The target is amylosucrase from Arthrobacter sp. ok362: MVYAGLRRMISVRSATPEFAGTRLVWFATNNPGVLGYQRPGNGTLILALANFSDCLQEVPAVTLSGFAADAVDILTGTHLRLDAGLVLHAQQFLWLRVTPRP

The starting design is an 83-residue minibinder: DSFTERLGDLILDVDDEKVTIRKGDKSVTFDRKTIEGKAAIAIYFALAGVPPSVILAEPEFKDVSFDGEHFTKVAAAIREVMQ

Here is the predicted structure of the unmutated complex.
């Protein structure tokens, strides 16, 4: 059976309350190699960025200008500044806690 | 061979010939054996929160390179299904 490992992984996530019923909103990156989406929240949200390429990719600061400059990569705990743009290594996934600007 | 996955109301249907992503009465279908069909599967698992490095390790992606044009086209089609 193809994709059995992936299907098992998302089945476990769907059973987890933090992911159940979570609304997804598309986030258009200014980079065709980088997929973006948002999980809305109250006050803050999760911005997911996925580099599907074998190359280093950039997301320009202007693309991220709808968010406050301070962000946290919740997968690593790393603090980031969005006003300088972001660099994603090959196949890197960022899961950022961000604050929408008013 | 064939399976269905669900991420809220966004549904992935895969069989030997087709990849369909649907939400409500909207859908888009790709040929399973094309780069576009494989990109649709990869994008769906990424939306489900799976990192690209894990997705691209699957055997069906072993010899696949996603260029920006095909990836962007498929992503845009899925965006239209989602709204």
């Amino acid at each position: 059976m193809v994709y059995a490992g992936l299907r098992r992984m998302i089945s476990v996530r769907s059973a987890t309350p933090e992911f159940a019923g979570t609304r997804l909103v598309w986030f258009a990156t200014n980079n065709p190699g980088v997929l973006g989406y948002q999980r809305p929240g109250n006050g803050t949200l999760i911005l997911a960025l996925a580099n599907f390429s074998d190359c280093l990719q950039e997301v320009p600061a202007v693309t991220l200008s709808g968010f406050a400059a301070d962000a946290v990569d919740i997968l690593t705990g790393t603090h980031l500044r969005l006003d300088a743009g972001l660099v994603l290594h090959a196949q890197q996934f960022l899961w950022l806690r961000v604050t929408p600007r008013p | 061979d064939s399976f269905t996955e669900r991420l809220g109301d966004l549904i992935l249907d895969v069989d030997d010939e087709k990849v369909t992503i649907r939400k409500g009465d909207k859908s888009v279908t790709f040929d399973r054996k094309t780069i576009e069909g494989k990109a649709a599967i990869a994008i769906y698992f990424a939306l489900a929160g799976v990192p690209p490095s894990v997705i691209l390790a699957e055997p069906e992606f072993k010899d696949v390179s996603f260029d920006g044009e095909h990836f962007t086209k498929v992503a845009a089609a899925i965006r239209e299904v989602m709204q």

The site combines a target helix bearing Leu6, Arg7, Ile10 and Arg13, strands bearing Leu35, Tyr37, Gln91 and Phe93, and the loop aromatics Tyr3, Trp26 and Phe52. The binder lays its first helix and the following loop across this largely nonpolar surface. Its first strand meets target Arg7, its second helix reaches target Gln91, and its third helix covers target Trp26. All structures and outcomes here come from computed predictions of the interface, with no affinity measured. Each round makes substitutions in the running best, initially the starting design.

Round 1 changes proline 51 to leucine and glutamate 60 to leucine, and predicted affinity holds steady. In the loop after the first helix, binder Leu51 trades target Phe93 for Leu75 and Trp95. Binder Leu60 still touches target Tyr3 but cannot keep the side-chain hydrogen bond. Gains and losses may cancel, and neither substitution is kept.

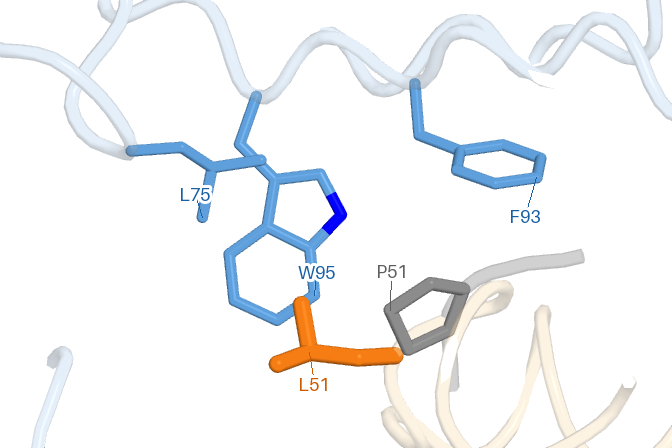
Proline 51 to leucine near target Leu75, Phe93 and Trp95, with the old side chain gray, the new one orange and target residues blue. Throughout, dashed lines are the polar contacts of just the one model drawn; some don't hold up in repeat predictions, and the text doesn't count them.

Round 2, alanine 75 to serine, leaves predicted affinity about the same. Either small side chain in the third helix rests against target Trp26, and the hydroxyl finds no new partner. Alanine stays.

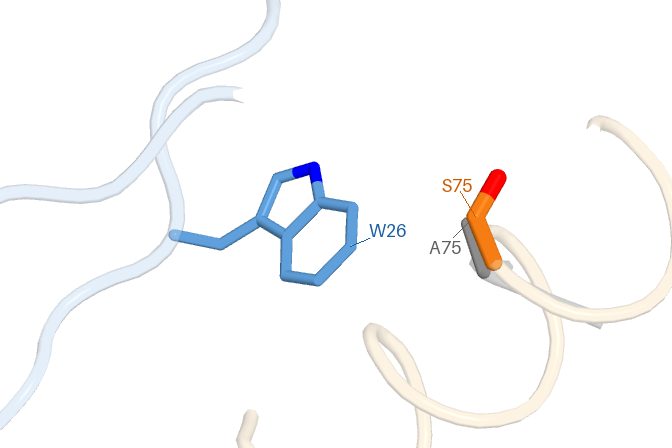
Alanine 75 to serine beside target Trp26.

Round 3 pairs leucine 47 to phenylalanine with phenylalanine 71 to isoleucine. Predicted affinity is essentially unchanged. In the first helix, binder Phe47 exchanges target Trp26 for Leu24, keeps Tyr37, and hydrogen-bonds through its backbone to Tyr37 and Arg39. The smaller binder Ile71 holds target Phe52 but loses Leu35. The pair is not retained.

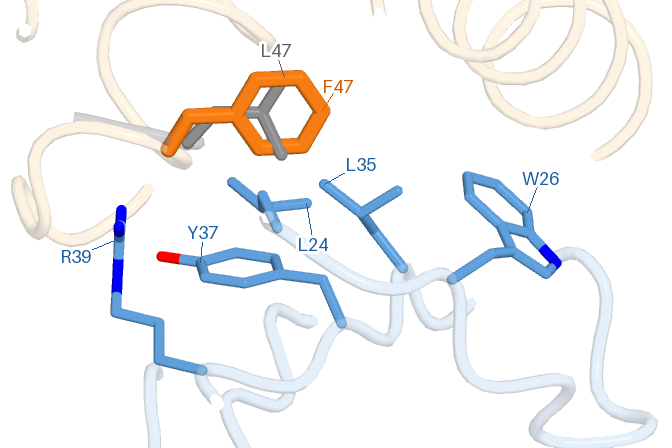
Leucine 47 to phenylalanine among target Leu24, Trp26, Tyr37 and Arg39.

In round 4, arginine 32 to tyrosine and leucine 56 to serine together decrease predicted affinity. Binder Arg32 only grazes the target, and its replacement makes no lasting contact. In the second helix, serine gives up leucine's packing against target Gln91, while binder Glu60 loses its hydrogen bond to target Tyr3. Either loss could matter, and both substitutions are dropped.

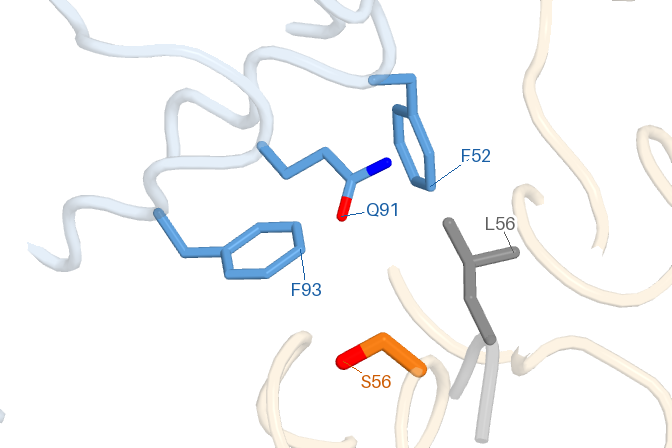
Leucine 56 to serine near target Phe52, Gln91 and Phe93.

Round 5 changes leucine 47 to alanine, and predicted affinity decreases. Leucine lies against target Trp26 and Tyr37, whereas alanine offers only a backbone hydrogen bond to target Arg39. A methyl group is probably too short to cover this aromatic patch, so leucine stays.

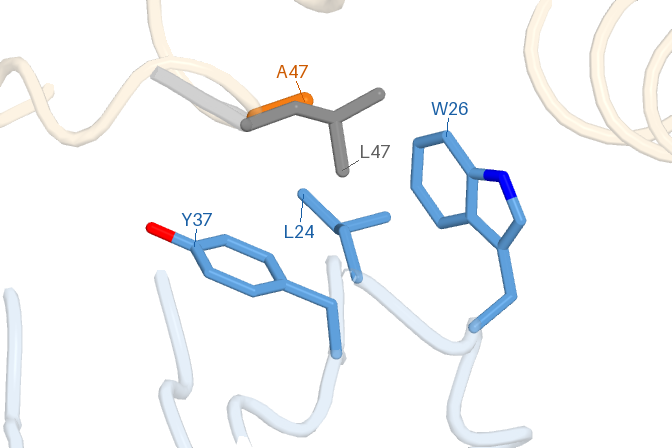
Leucine 47 to alanine beside target Leu24, Trp26 and Tyr37.

Round 6, arginine 6 to glutamate, has no clear effect on predicted affinity. Neither residue at this first-strand position engages the target steadily, which may be why the charge reversal is tolerated. It is not carried forward.

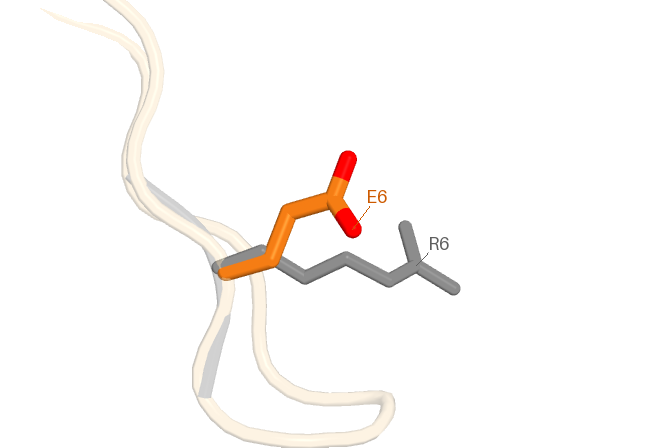
Arginine 6 to glutamate, with no target residue close enough to draw.

Round 7 tries phenylalanine 30 to tyrosine, and predicted affinity stays level. Both rings, in the fourth strand, lack a stable contact with the target. The starting design remains the running best.

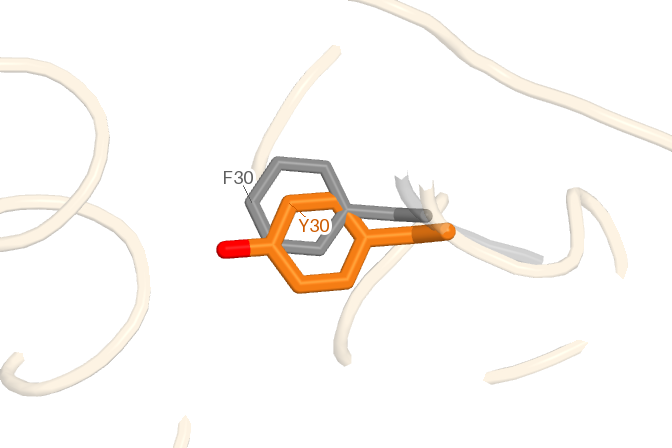
Phenylalanine 30 to tyrosine, with no target residue in drawing range.

With glutamate 58 to glutamine in round 8, predicted affinity is much as before. This loop residue keeps target Leu6 but leaves Tyr3, while binder Ile55 gains target Leu6 and binder Glu60 moves its hydrogen bond to the backbone of target Tyr3. The charge at position 58 seems dispensable, but the substitution is not kept.

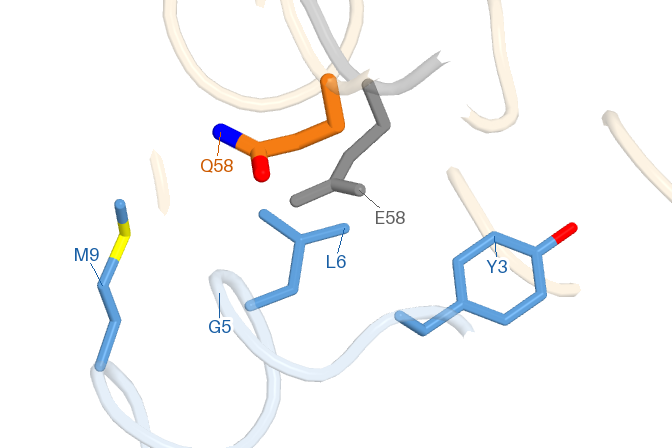
Glutamate 58 to glutamine near target Tyr3, Leu6 and Met9.

Round 9 combines phenylalanine 3 to methionine with histidine 70 to aspartate, and predicted affinity increases. In the first strand, methionine touches the same target residues as the ring: Val2, Tyr3 and Arg7. Loop position 70 has no steady contact before or after. Binder Asp1 now meets target Val2, and the backbone of binder Thr4 hydrogen-bonds to target Arg7, although binder Glu5 and Phe61 lose some packing. Flexible methionine may let the strand settle, but neither substitution can be credited alone. Both enter the running best.

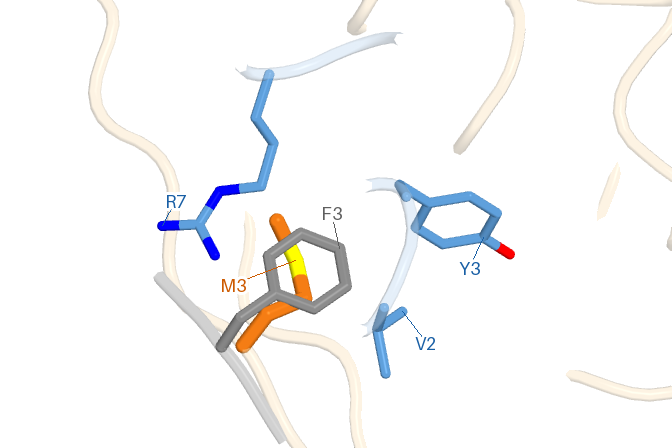
Phenylalanine 3 to methionine beside target Val2, Tyr3 and Arg7.

Round 10 changes alanine 46 to lysine and phenylalanine 61 to leucine. Predicted affinity decreases. Binder Lys46 finds hydrogen bonds to target Asn51 and Gln91 in place of alanine's backbone bond to target Tyr37, and binder Leu61 rests on target Tyr3. The whole binder shifts, and its first helix loses contacts with target Leu24, Leu35 and Phe52. Lysine may be too long for this spot, though it is not tested alone. Neither is kept.

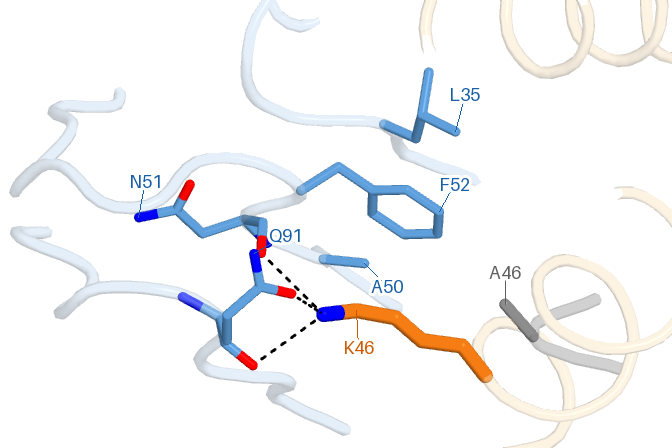
Alanine 46 to lysine among target Leu35, Asn51, Phe52 and Gln91.

In round 11, isoleucine 55 to valine and arginine 79 to alanine lower predicted affinity. Binder Val55 no longer reaches target Phe52 and only brushes Leu6, while binder Ala79 still meets target Trp26 with a much smaller side chain. Either truncation could reduce the buried surface, and the pair is discarded.

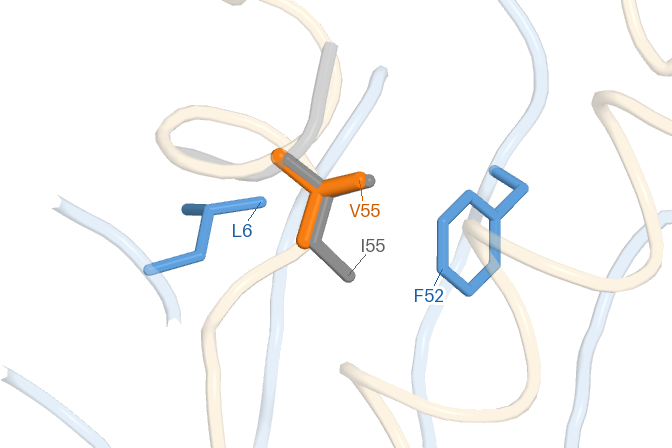
Isoleucine 55 to valine near target Leu6 and Phe52.

Round 12 pairs leucine 47 to valine with proline 52 to isoleucine, and predicted affinity decreases sharply. In the running best, binder Leu47 covers target Leu24, Trp26 and Tyr37, and binder Pro52 nestles among target Ala50, Asn51, Phe52, Gln91 and Phe93. The variant cannot be placed reliably on the target, so its contacts are unknown. Branching close to the backbone may fit poorly at either position. Both original residues stay.

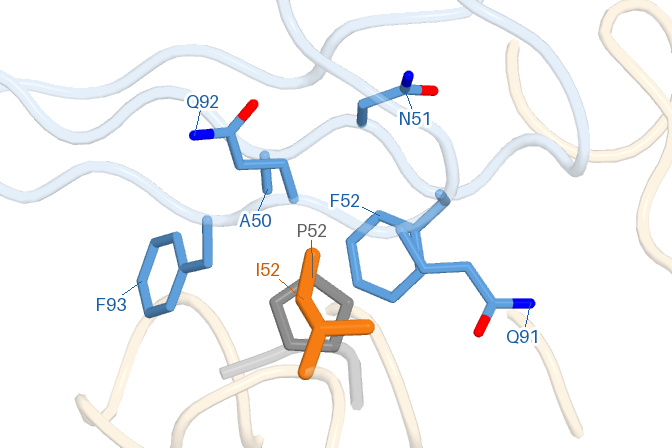
Proline 52 to isoleucine with target Ala50, Asn51, Phe52, Gln91 and Phe93.

Round 13, isoleucine 43 to phenylalanine, brings a large decrease in predicted affinity. The ring keeps target Leu35 and adds Trp26, but binder Ala42, Leu47 and Phe71 lose target Phe52, Trp26 and Leu35, respectively. Extra bulk here on the first helix appears to displace its neighbors, and isoleucine is retained.

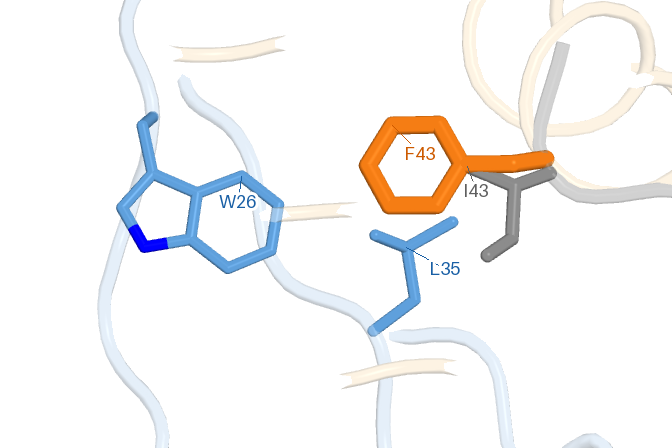
Isoleucine 43 to phenylalanine beside target Trp26 and Leu35.

Round 14 changes proline 51 to isoleucine. Predicted affinity decreases. Isoleucine scarcely reaches proline's partner, target Phe93, and binder Pro52 loses target Asn51 and Gln91, although binder Thr72 gains target Pro32. Since leucine is tolerated within the round 1 pair, the cause may be isoleucine's shape more than the absence of proline. The substitution is dropped.

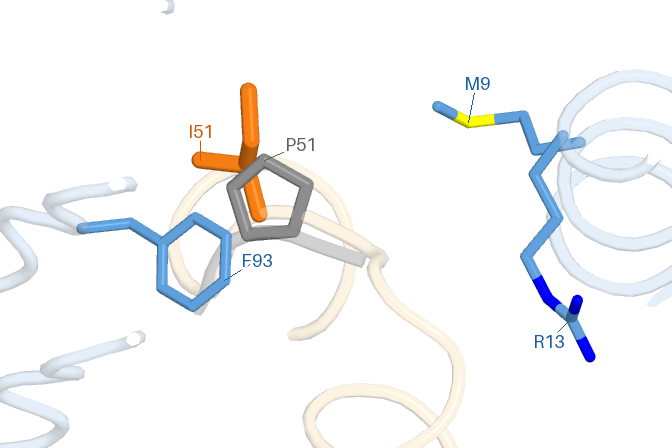
Proline 51 to isoleucine near target Met9, Arg13 and Phe93.

With leucine 56 to asparagine in round 15, predicted affinity falls. Asparagine still touches target Gln91 and adds a hydrogen bond to it. Elsewhere, binder Phe61 replaces Glu58 against target Tyr3, and binder Phe71 loses target Leu35. As with serine earlier, a smaller polar group seems a poor exchange for nonpolar packing, so leucine stays.

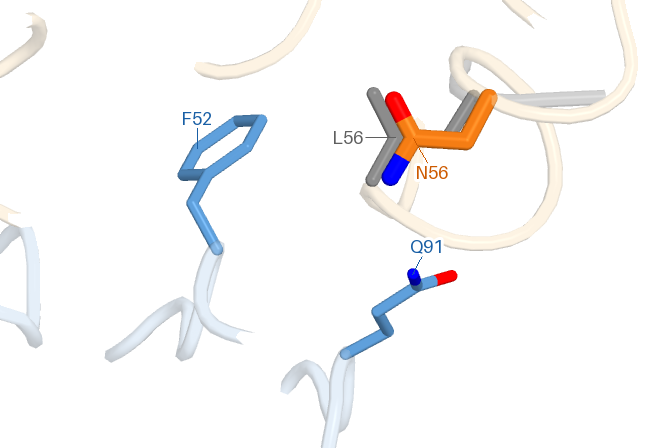
Leucine 56 to asparagine beside target Phe52 and Gln91.

Round 16 combines methionine 3 to glutamate with proline 51 to isoleucine, and predicted affinity decreases. Binder Glu3 forms a salt bridge with target Arg7, but the strand loses its packing against target Val2 and its backbone bond to Arg7. Binder Ile51 trades target Phe93 for Leu75 and Trp95. Isoleucine is already unfavorable alone, so glutamate's share is unclear. Neither is adopted.

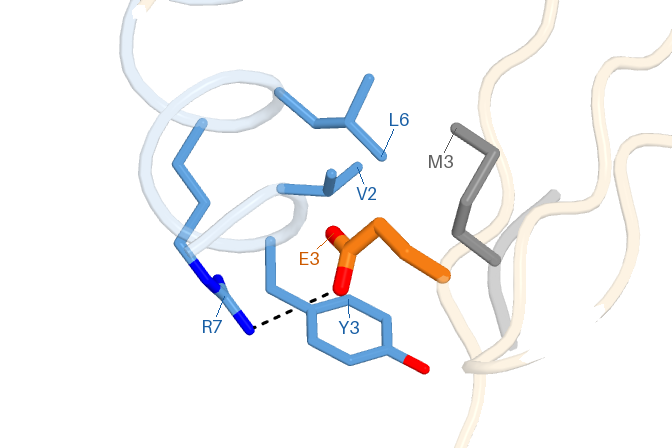
Methionine 3 to glutamate near target Val2, Tyr3, Leu6 and Arg7.

Round 17, glutamate 60 to aspartate, leaves predicted affinity about where it is. The shorter acid preserves both the packing and the hydrogen bond with target Tyr3, suggesting that either length serves. The running best keeps glutamate.

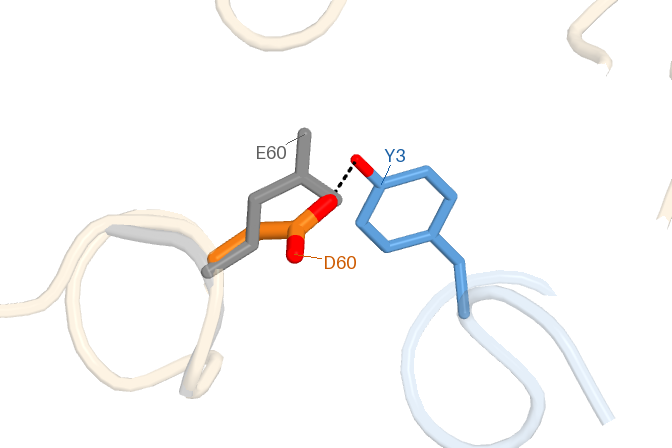
Glutamate 60 to aspartate beside target Tyr3.

In round 18, methionine 3 to glutamine and glycine 49 to glutamine decrease predicted affinity. Binder Gln49 hydrogen-bonds to target Tyr37 and Trp95 but forfeits glycine's backbone bond to target Arg13. Binder Gln3 leaves target Val2 and Arg7 for Met1, and its strand loses further contacts, including the backbone bond to target Arg7. The cost could lie in either the loop or the strand, and both substitutions are set aside.

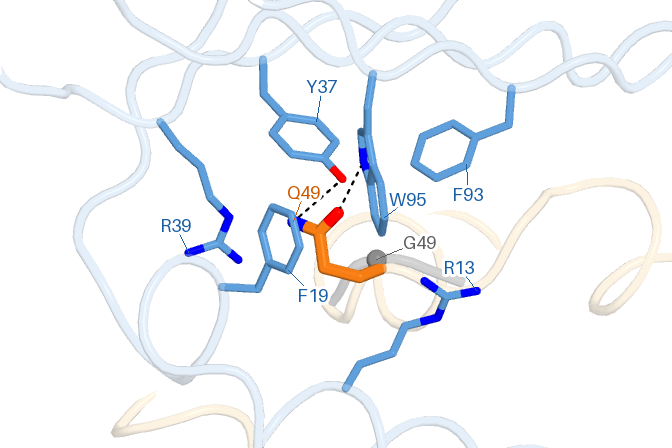
Glycine 49 to glutamine among target Arg13, Tyr37, Phe93 and Trp95.

Round 19 changes glutamate 69 to phenylalanine, and predicted affinity increases. The glutamate, in the loop before the third helix, has no steady partner, and the ring only skims target Pro32 and Gly33. Nearby, binder Asp67 now lies against target Asp54 and hydrogen-bonds to its backbone despite their like charges, while the first strand sheds some packing against target Val2 and Arg7. The ring's own contacts explain little, so the benefit may come from repositioning the loop. The substitution is kept.

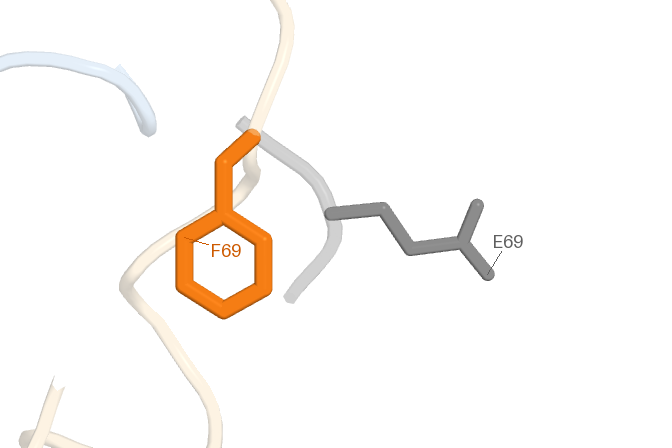
Glutamate 69 to phenylalanine, with no target residue near enough to draw.

The best design overall carries phenylalanine 3 to methionine, glutamate 69 to phenylalanine and histidine 70 to aspartate. Its predicted affinity is far higher than the starting design's, and its interface is modelled with confidence.

Its sequence is: DSMTERLGDLILDVDDEKVTIRKGDKSVTFDRKTIEGKAAIAIYFALAGVPPSVILAEPEFKDVSFDGFDFTKVAAAIREVMQ

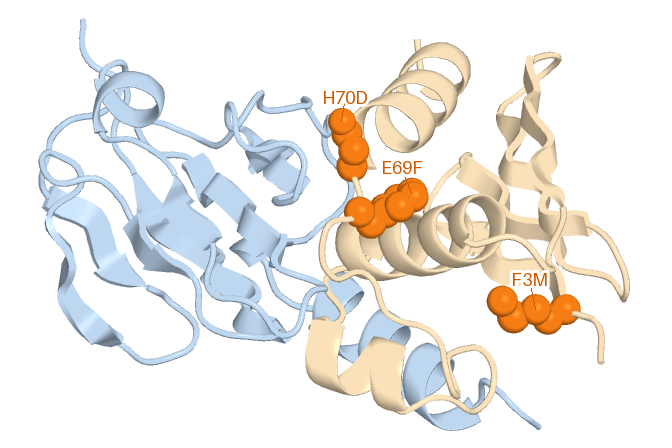
The final complex, with the target pale blue, the binder pale orange and side chains that differ from the start as orange spheres.

The predictions favor a closely fitted nonpolar center. Binder position 47 needs enough hydrophobic bulk to reach the patch around target Tyr37: leucine serves, phenylalanine is tolerated within a pair, and alanine falls short. Against target Leu35, binder position 43 strongly favors isoleucine over phenylalanine. Binder Pro51 suits target Phe93 better than isoleucine does, and binder Leu56 suits target Gln91 better than a small polar residue. Binder Ala46, Pro52 and Ile55 surround target Phe52 and, like binder Gly49, seem worth preserving, though their replacements are tested only in pairs.

The edges allow more variety. An acid of either length at binder position 60 pairs with target Tyr3, and alanine or serine at binder position 75 fits target Trp26. The predicted gains also arise at the edges, from binder Met3 together with Asp70, and from binder Phe69, whose loop ends up against target Pro32 and Asp54. The predictions argue against crowding the first helix, trimming its hydrophobic contacts, or accepting a new hydrogen bond or salt bridge at the expense of neighboring packing.